# Side-chain changes in a minibinder against a putative MbtH-like protein

A tryptophan projects from a strand of the target, a putative bacterial MbtH-like protein, into a site that also takes in neighbouring loops and helices. An 88-residue minibinder lays its third and fourth helices across this surface.

Target sequence: MSTREHTAGPRVQVVVNHEEQYSIWPADREPPAGWTPVGVAGPEEECLDWIEAHWTDLRPLSLRRAMGAERVAAP

Starting binder: SKEMEEKAKKTIEIILKSEDPKEQIKAAKEFVKDVKKEIGYIAEIFERLLDLFEKQKFPVEELKVILPLAVKNALEFYDAFKKKLANQ

Predicted structure:
Amino acid sequence: MSTREHTAGPRVQVVVNHEEQYSIWPADREPPAGWTPVGVAGPEEECLDWIEAHWTDLRPLSLRRAMGAERVAAP
Amino acid sequence: SKEMEEKAKKTIEIILKSEDPKEQIKAAKEFVKDVKKEIGYIAEIFERLLDLFEKQKFPVEELKVILPLAVKNALEFYDAFKKKLANQ
């Protein structure tokens, strides 16, 4: 077995939405509306690992901001 | 499609009415499993995120925000992925 097998795994890109949530999308296609490439693309496993390393606060941005607003116990 | 959209609505209703984080997570996981049957590897991130949400032990009130967004994102990806295939 001297020849590498075809790299049949899908090439994907990392995308992010306005809630700072991350996902993957096929690298050769436009992301869905509302999602923007972050500039990372490659084998699925590498992109998933990138997301897990970089998305450390899993709360959506709107939730984080709502919780910050509620920290004020007295006006 | 219409059937998947209806499943998403039912899933969100369960999440918003539930007071049990395990029930909320289970409902979301079942929906994502249905999405994965249709769009494959693209849905894998949604499954991984649900596992992470479960491990983080978010309270019910935060899951009522987090999980409906996750369901809506999965439905959005399902619709976008299928629309691209239909145009091929």
């Amino acid at each position: 077995m001297s020849t590498r097998e075809h790299t049949a795994g899908p090439r994907v890109q990392v995308v992010v939405n306005h809630e700072e949530q991350y996902s993957i999308w096929p690298a050769d296609r436009e992301p869905p509306a509302g999602w923007t490439p972050v500039g990372v693309a490659g084998p699925e496993e590498e992109c998933l690992d990138w997301i897990e390393a970089h998305w450390t606060d899993l709360r959506p941005l709107s939730l984080r901001r709502a919780m910050g607003a509620e920290r004020v116990a007295a006006p | 499609s219409k059937e998947m959209e209806e499943k998403a609505k039912k899933t969100i209703e369960i999440i918003l009415k539930s007071e049990d984080p395990k029930e909320q997570i289970k409902a979301a996981k079942e929906f994502v499993k249905d999405v994965k049957k249709e769009i494959g590897y693209i849905a894998e991130i949604f499954e991984r995120l649900l596992d992470l949400f479960e491990k983080q032990k978010f309270p019910v009130e935060e899951l009522k925000v987090i999980l409906p967004l996750a369901v809506k994102n999965a439905l959005e990806f399902y619709d976008a992925f299928k629309k691209k295939l239909a145009n091929q």

All structures and binding outcomes here are computed, and none has been checked by experiment. Each design is built on the best so far, the incumbent, and compared with it. Changes always refer to the binder and carry forward only when a design becomes the incumbent.

## I45H

Ile45, on helix 3, rests against target Ser23, Leu48 and Ile51. With I45H, predicted binding deteriorates sharply versus the incumbent. No reliable complex emerges, perhaps because a rigid, polar ring fits poorly beside two aliphatic side chains.

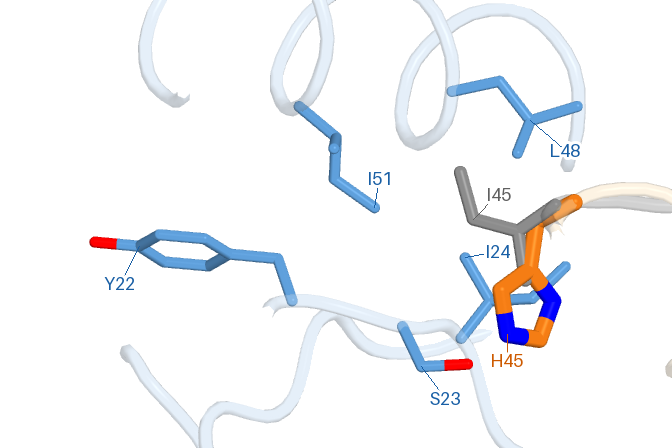
I45H overlaid on the earlier pose near target Ser23, Leu48 and Ile51, with the old side chain gray, the new one orange and target residues blue. Dashes in these pictures mark polar contacts in a single prediction; the text goes by what most predictions agree on, which may be fewer bonds.

## L85F

Leu85, on helix 4, only grazes target Arg29. Under L85F, predicted affinity holds steady. The ring sits more fully against Arg29, but this peripheral contact seems to add little, and the incumbent stays.

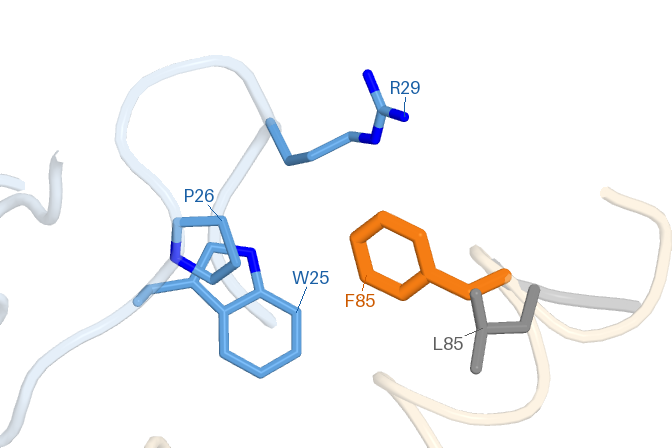
L85F beside target Trp25, Pro26 and Arg29.

## F53V

Phe53, on helix 3, leans on target Leu58. The F53V substitution is roughly neutral for modelled affinity. Valine hardly reaches Leu58, and binder Leu52 loses its contact there too, which suggests that this loop residue does not need full coverage.

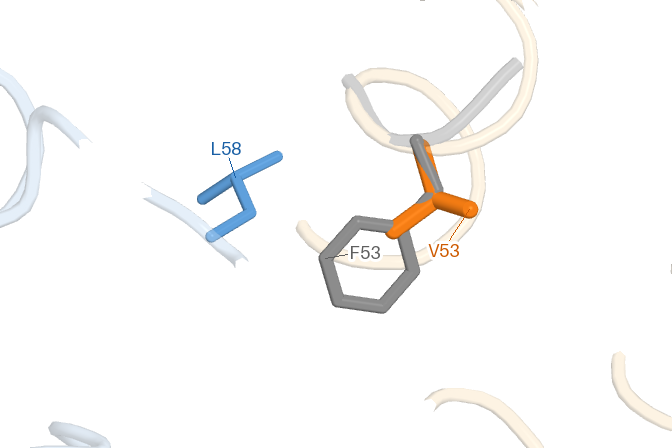
F53V beside target Leu58.

## E44I

Binder Glu44, on helix 3, lies near the like charge of the target's own Glu44. The predicted outcome of E44I is a large loss. Although the charge is gone, the binder finds no dependable placement. Isoleucine branches close to the backbone, which may suit this helical position poorly.

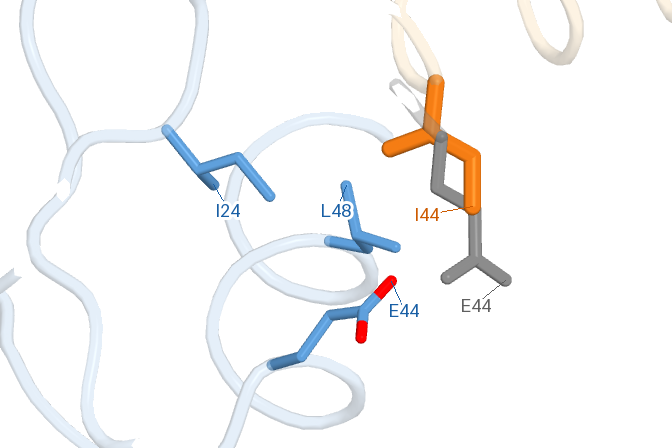
E44I near target Ile24, Glu44 and Leu48.

## E44M+L69V+N73Q+K84Q

Binder Glu44 faces target Glu44. On helix 4, Leu69 contacts target Pro60, Asn73 hydrogen-bonds to target Gln21 and touches Trp35, and Lys84 skims target Arg29 and Glu30. Together, the changes lower predicted affinity.

Met44 contacts target Glu44, Gln73 keeps both partners, and Gln84 meets target Trp25 and Arg29 while bonding to the Glu30 backbone. However, Val69 leaves target Pro60, and binder Gln56, Ile66 and Glu76 lose their respective links to target Leu58, Leu63 and Trp35. These losses may outweigh the gains, though no single change can be blamed.

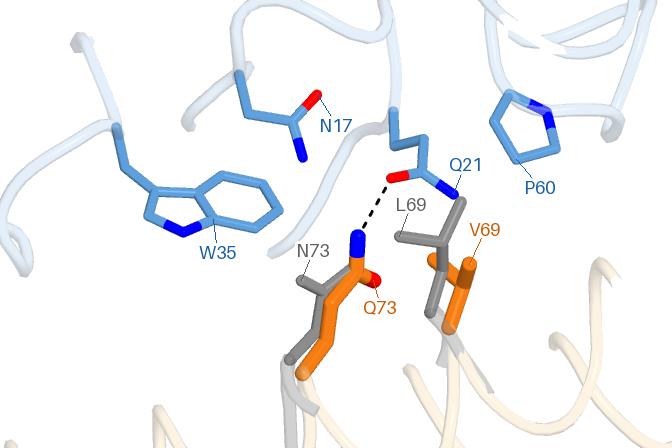
N73Q and L69V with target Asn17, Gln21, Trp35 and Pro60.

## N73T

Asn73, the partner of target Gln21 and Trp35, now changes alone. With N73T, modelled binding suffers. Threonine still touches Trp35 but makes no hydrogen bond to Gln21, probably because its hydroxyl has less reach than the amide.

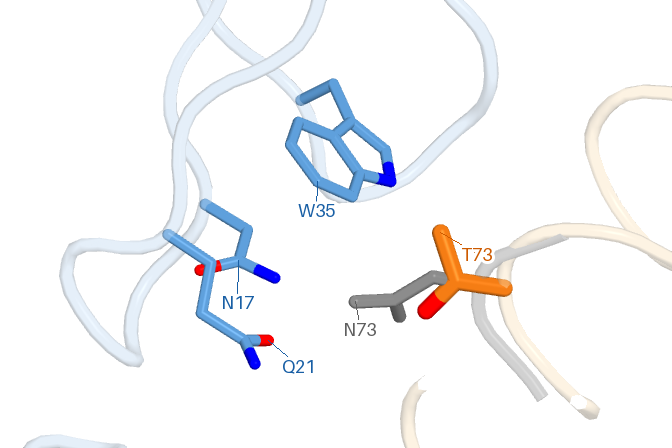
N73T with target Asn17, Gln21 and Trp35.

## I66D

Ile66, on helix 4, nestles against target Pro60 and Leu63. With I66D, predicted binding falls far below the incumbent's, and the bound arrangement becomes uncertain. Burying a carboxylate against nonpolar residues is the likely cost.

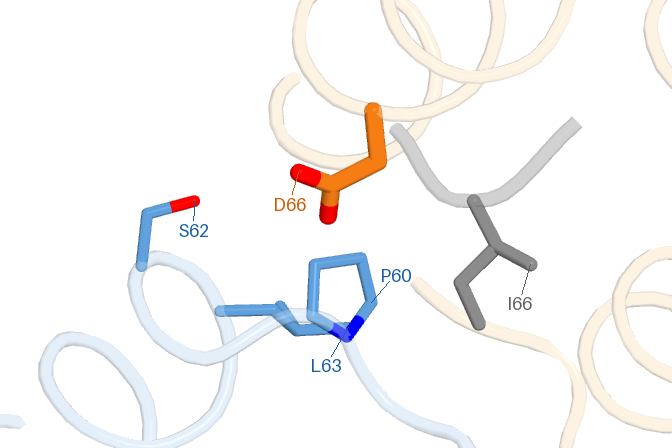
I66D near target Pro60, Ser62 and Leu63.

## Y41I+R48H+F53M+E62F

Tyr41 covers target Pro10, Val12 and Glu44, while Arg48 meets target Leu48, Phe53 target Leu58, and Glu62 target Leu63 and Met67. Under these changes, expected affinity goes down steeply. With no trustworthy complex to inspect, the cause cannot be traced to one position.

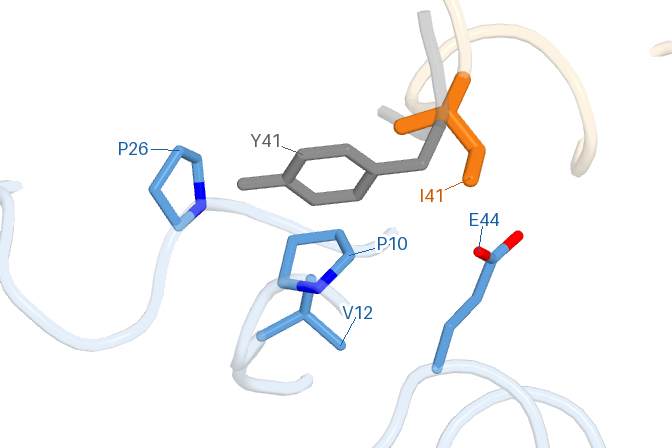
Y41I among target Pro10, Val12, Pro26 and Glu44.

## A80R

Ala80, on helix 4, tucks its methyl against target Trp25 and Pro32. The A80R substitution greatly reduces predicted affinity. No convincing pose remains, plausibly because the helix lies too close to these rings to admit a long, charged side chain.

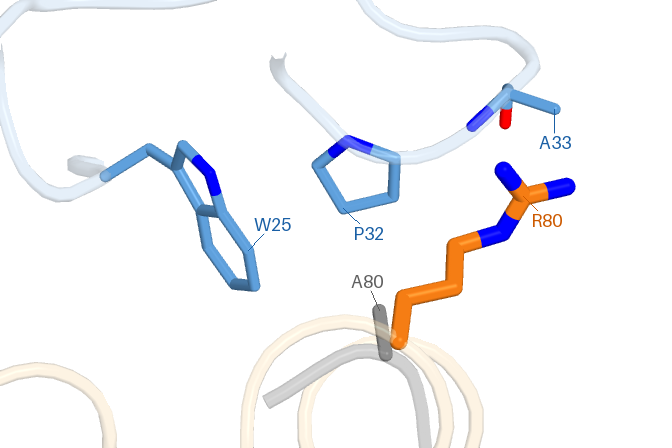
A80R overlaid on the earlier pose, with target Trp25, Pro32 and Ala33.

## F46L

Phe46, on helix 3, just brushes target Ser23. The computed outcome of F46L is a large loss, with no settled binding geometry. So faint a contact does not explain this, and the ring may instead support the binder's own fold.

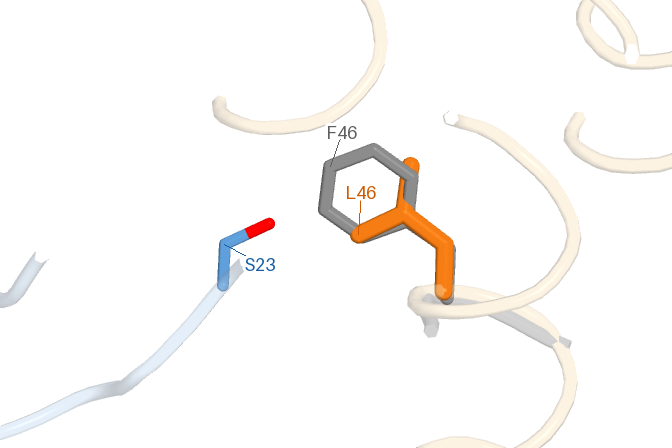
F46L overlaid on the earlier pose, with target Ser23.

## L85M

Leu85, at the fringe of target Arg29, now becomes methionine. This leaves predicted affinity about unchanged. Met85 makes no lasting target contact, again suggesting that the position contributes little.

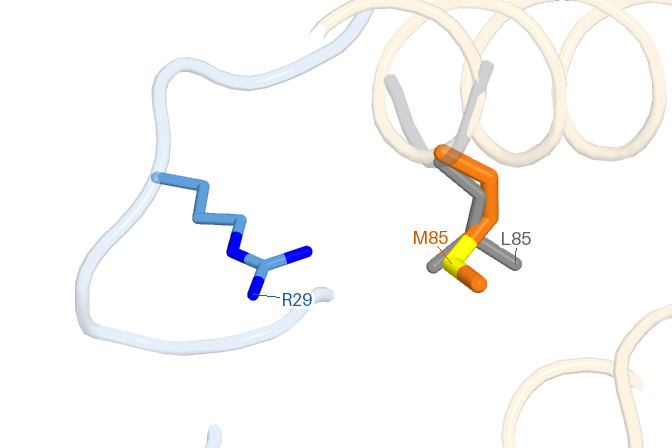
L85M beside target Arg29.

## K84L

Lys84 lightly touches target Arg29 and Glu30. With K84L, modelled binding improves, and this design becomes the incumbent. Leu84 lies against Arg29, although binder Gln56 loosens from target Leu58. Leucine probably helps by removing a positive charge near the arginine and offering a nonpolar surface to its hydrocarbon stem.

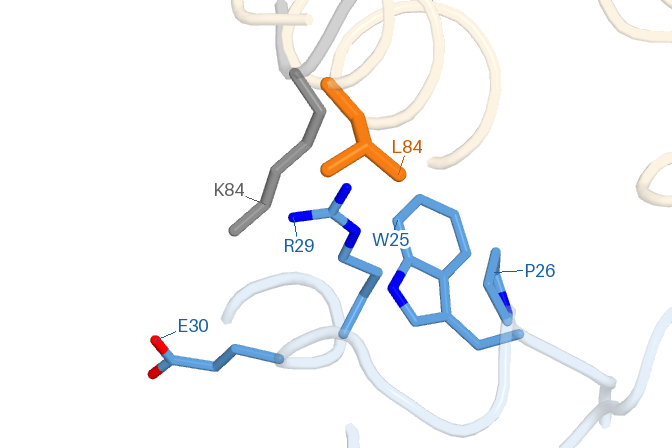
K84L with target Trp25, Pro26, Arg29 and Glu30.

## I45A

Ile45 spans target Ser23, Leu48 and Ile51. With I45A, predicted binding holds steady versus the incumbent, so the change is not kept. Alanine retains only the Ser23 contact. The position apparently tolerates lost bulk much better than a polar ring.

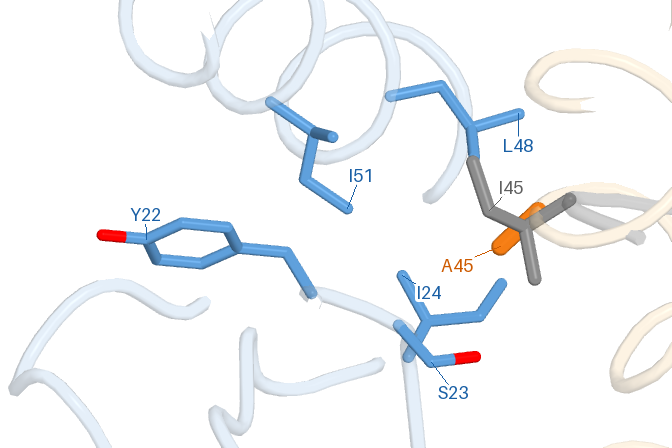
I45A near target Ser23, Leu48 and Ile51.

## F81Y

In the incumbent, Phe81 on helix 4 contacts target Trp25 and Pro26. Under F81Y, computed affinity stays level. Tyrosine keeps both contacts, so the shared ring likely does the work.

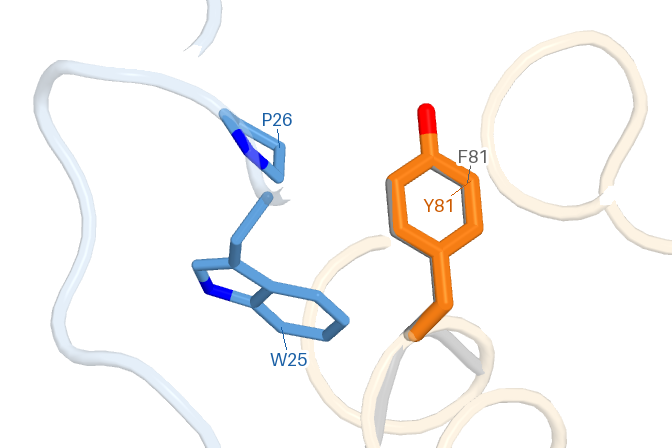
F81Y beside target Trp25 and Pro26.

## Q56V

Gln56, on helix 3, now only skirts target Leu58. The Q56V substitution is about neutral for predicted affinity. Valine's contact is equally faint, which may be why its greater hydrophobicity earns nothing.

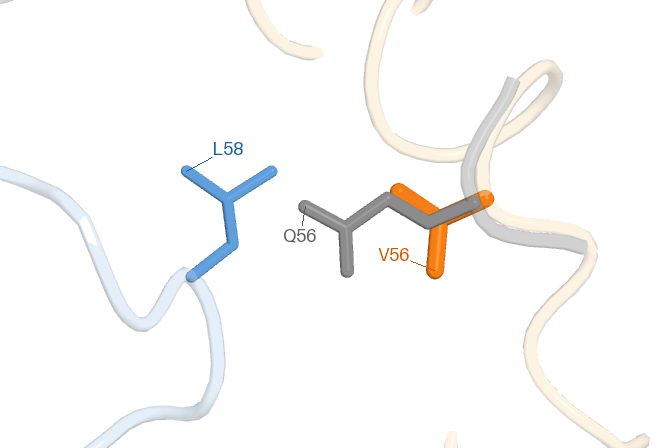
Q56V beside target Leu58.

## F53I

Phe53 still rests on target Leu58. The predicted outcome of F53I is an improvement, and the change joins K84L in the incumbent.

Ile53 itself scarcely meets Leu58, but binder Leu49 and Gln56 now settle against it. Binder Glu44 also gains target Leu48, while Ile66 leaves target Pro60. The benefit may come from this wider repacking, since the direct contact does not distinguish isoleucine from the neutral valine.

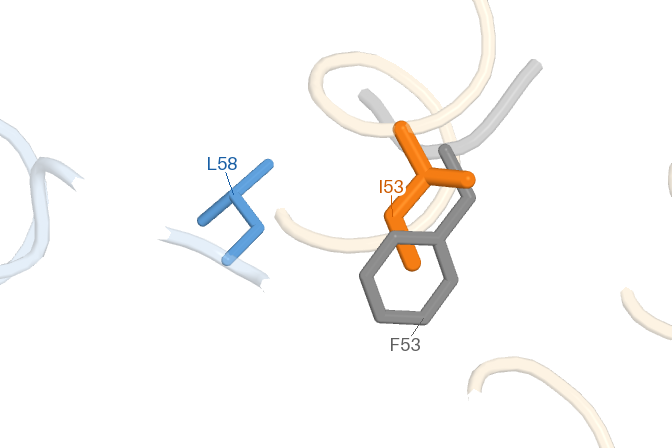
F53I beside target Leu58.

## E44L+I45A+L52R+K72E

Binder Glu44 now touches target Leu48, Ile45 spans target Ser23, Leu48 and Ile51, and Leu52 meets target Glu52. Lys72 has no regular partner on the target. The combination raises predicted affinity, and all four changes enter the incumbent.

Leu44 contacts target Glu44 and Leu48, while Ala45 keeps only target Ser23. Arg52 lies along target Glu52 and Leu58 and hydrogen-bonds to the Trp55 backbone. Glu72 stays clear, and binder Tyr41 loses target Glu44. Removing an acid and adding a base opposite this acidic helix plausibly helps, but the credit cannot be divided.

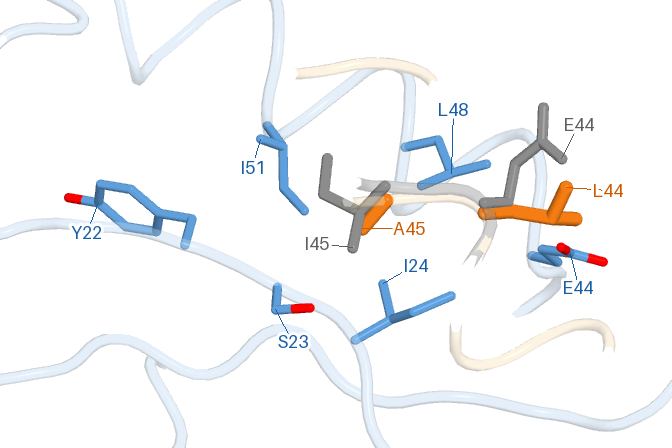
I45A and E44L with target Ser23, Glu44, Leu48 and Ile51.

## L44I+I66V+N73R+A80I

Leu44 contacts target Glu44 and Leu48, Ile66 target Arg59 and Leu63, Asn73 target Gln21 and Trp35, and Ala80 target Trp25 and Pro32. With these four changed, modelled binding suffers badly.

Ile44 and Val66 make only glancing contacts, Arg73 keeps target Trp35 without the Gln21 bond, and Ile80 retains alanine's partners. Binder Ala45 slips from target Ser23 to Ile24, and Glu62 loses target Leu63. This suggests a shifted interface, though the cause is not isolated.

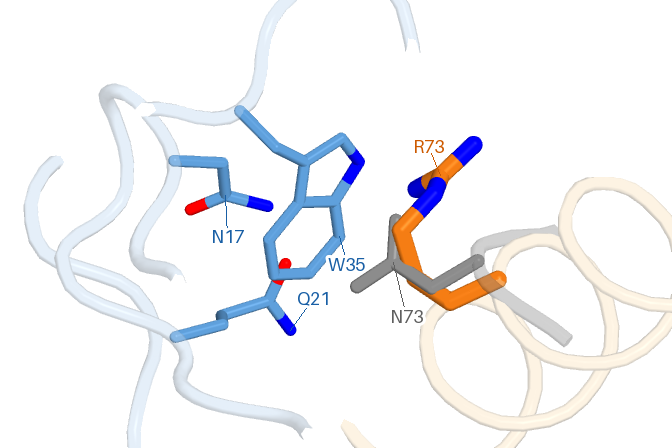
N73R with target Asn17, Gln21 and Trp35.

## I25L+Y41E+L44E+F77V

Ile25, on helix 2, has no consistent target contact. Tyr41 covers target Pro10 and Val12, Leu44 target Glu44 and Leu48, and Phe77 target Ser23, Trp25, Pro32 and Trp35. With the combination, predicted binding holds steady, and the incumbent stays.

Glu41 sits against the like-charged target Glu44, binder Glu44 keeps target Leu48, and Val77 still reaches both tryptophans. Binder Leu69 gains target Glu19 and Gln21, and Asn73 moves its hydrogen bond from target Gln21 to Asn17. These adjustments may offset the lost aromatic packing.

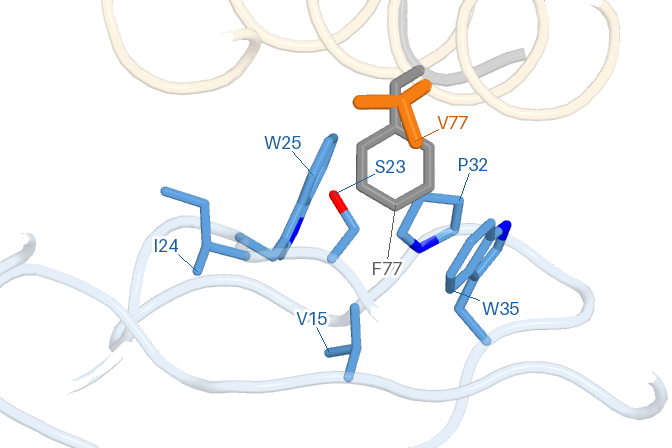
F77V among target Ser23, Trp25, Pro32 and Trp35.

## E44L+I45A+L52R+F53I+K72E+K84L

The best design overall carries these six changes and is predicted to bind far better than the start, through a confidently modelled interface.

Final binder: SKEMEEKAKKTIEIILKSEDPKEQIKAAKEFVKDVKKEIGYIALAFERLLDRIEKQKFPVEELKVILPLAVENALEFYDAFKKLLANQ

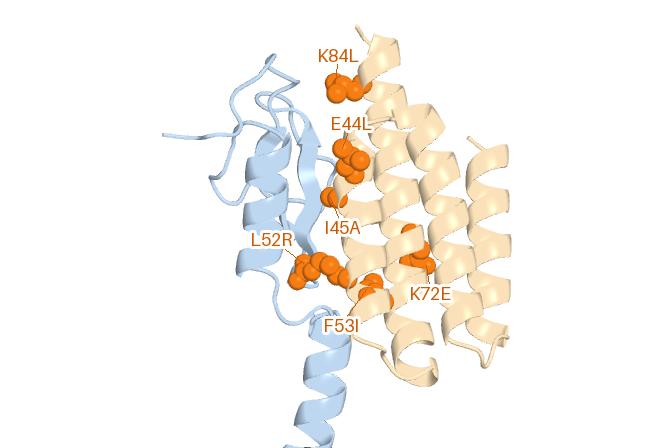
The whole final complex, with the target pale blue, the binder pale orange and side chains that differ from the start as orange spheres.

## What this target wants from a binder

Around target Trp25 and Trp35, the predictions favor a largely nonpolar face on binder helix 4: a small Ala80, an aromatic ring at 81 and a hydrophobic residue at 77. Asn73 supplies an amide that reaches target Gln21 or Asn17, and Glu76 hydrogen-bonds to target Trp35. Leucine is preferred to lysine at 84, beside target Arg29, and Ile66 suits the nonpolar patch at target Leu63.

On helix 3, they favor Phe46 and Ile53, both probably acting indirectly, and Leu44, Ala45 and Arg52 as part of a group. In that arrangement, binder Arg48 forms salt bridges with target Asp49 and Glu52, while Leu49 covers target Trp55 and Leu58. Binder positions 56 and 85 appear indifferent to the changes tried.

The predictions argue against isoleucine at 44, histidine at 45, leucine at 46, an acid at 66, a short threonine at 73 and a long, charged residue at 80.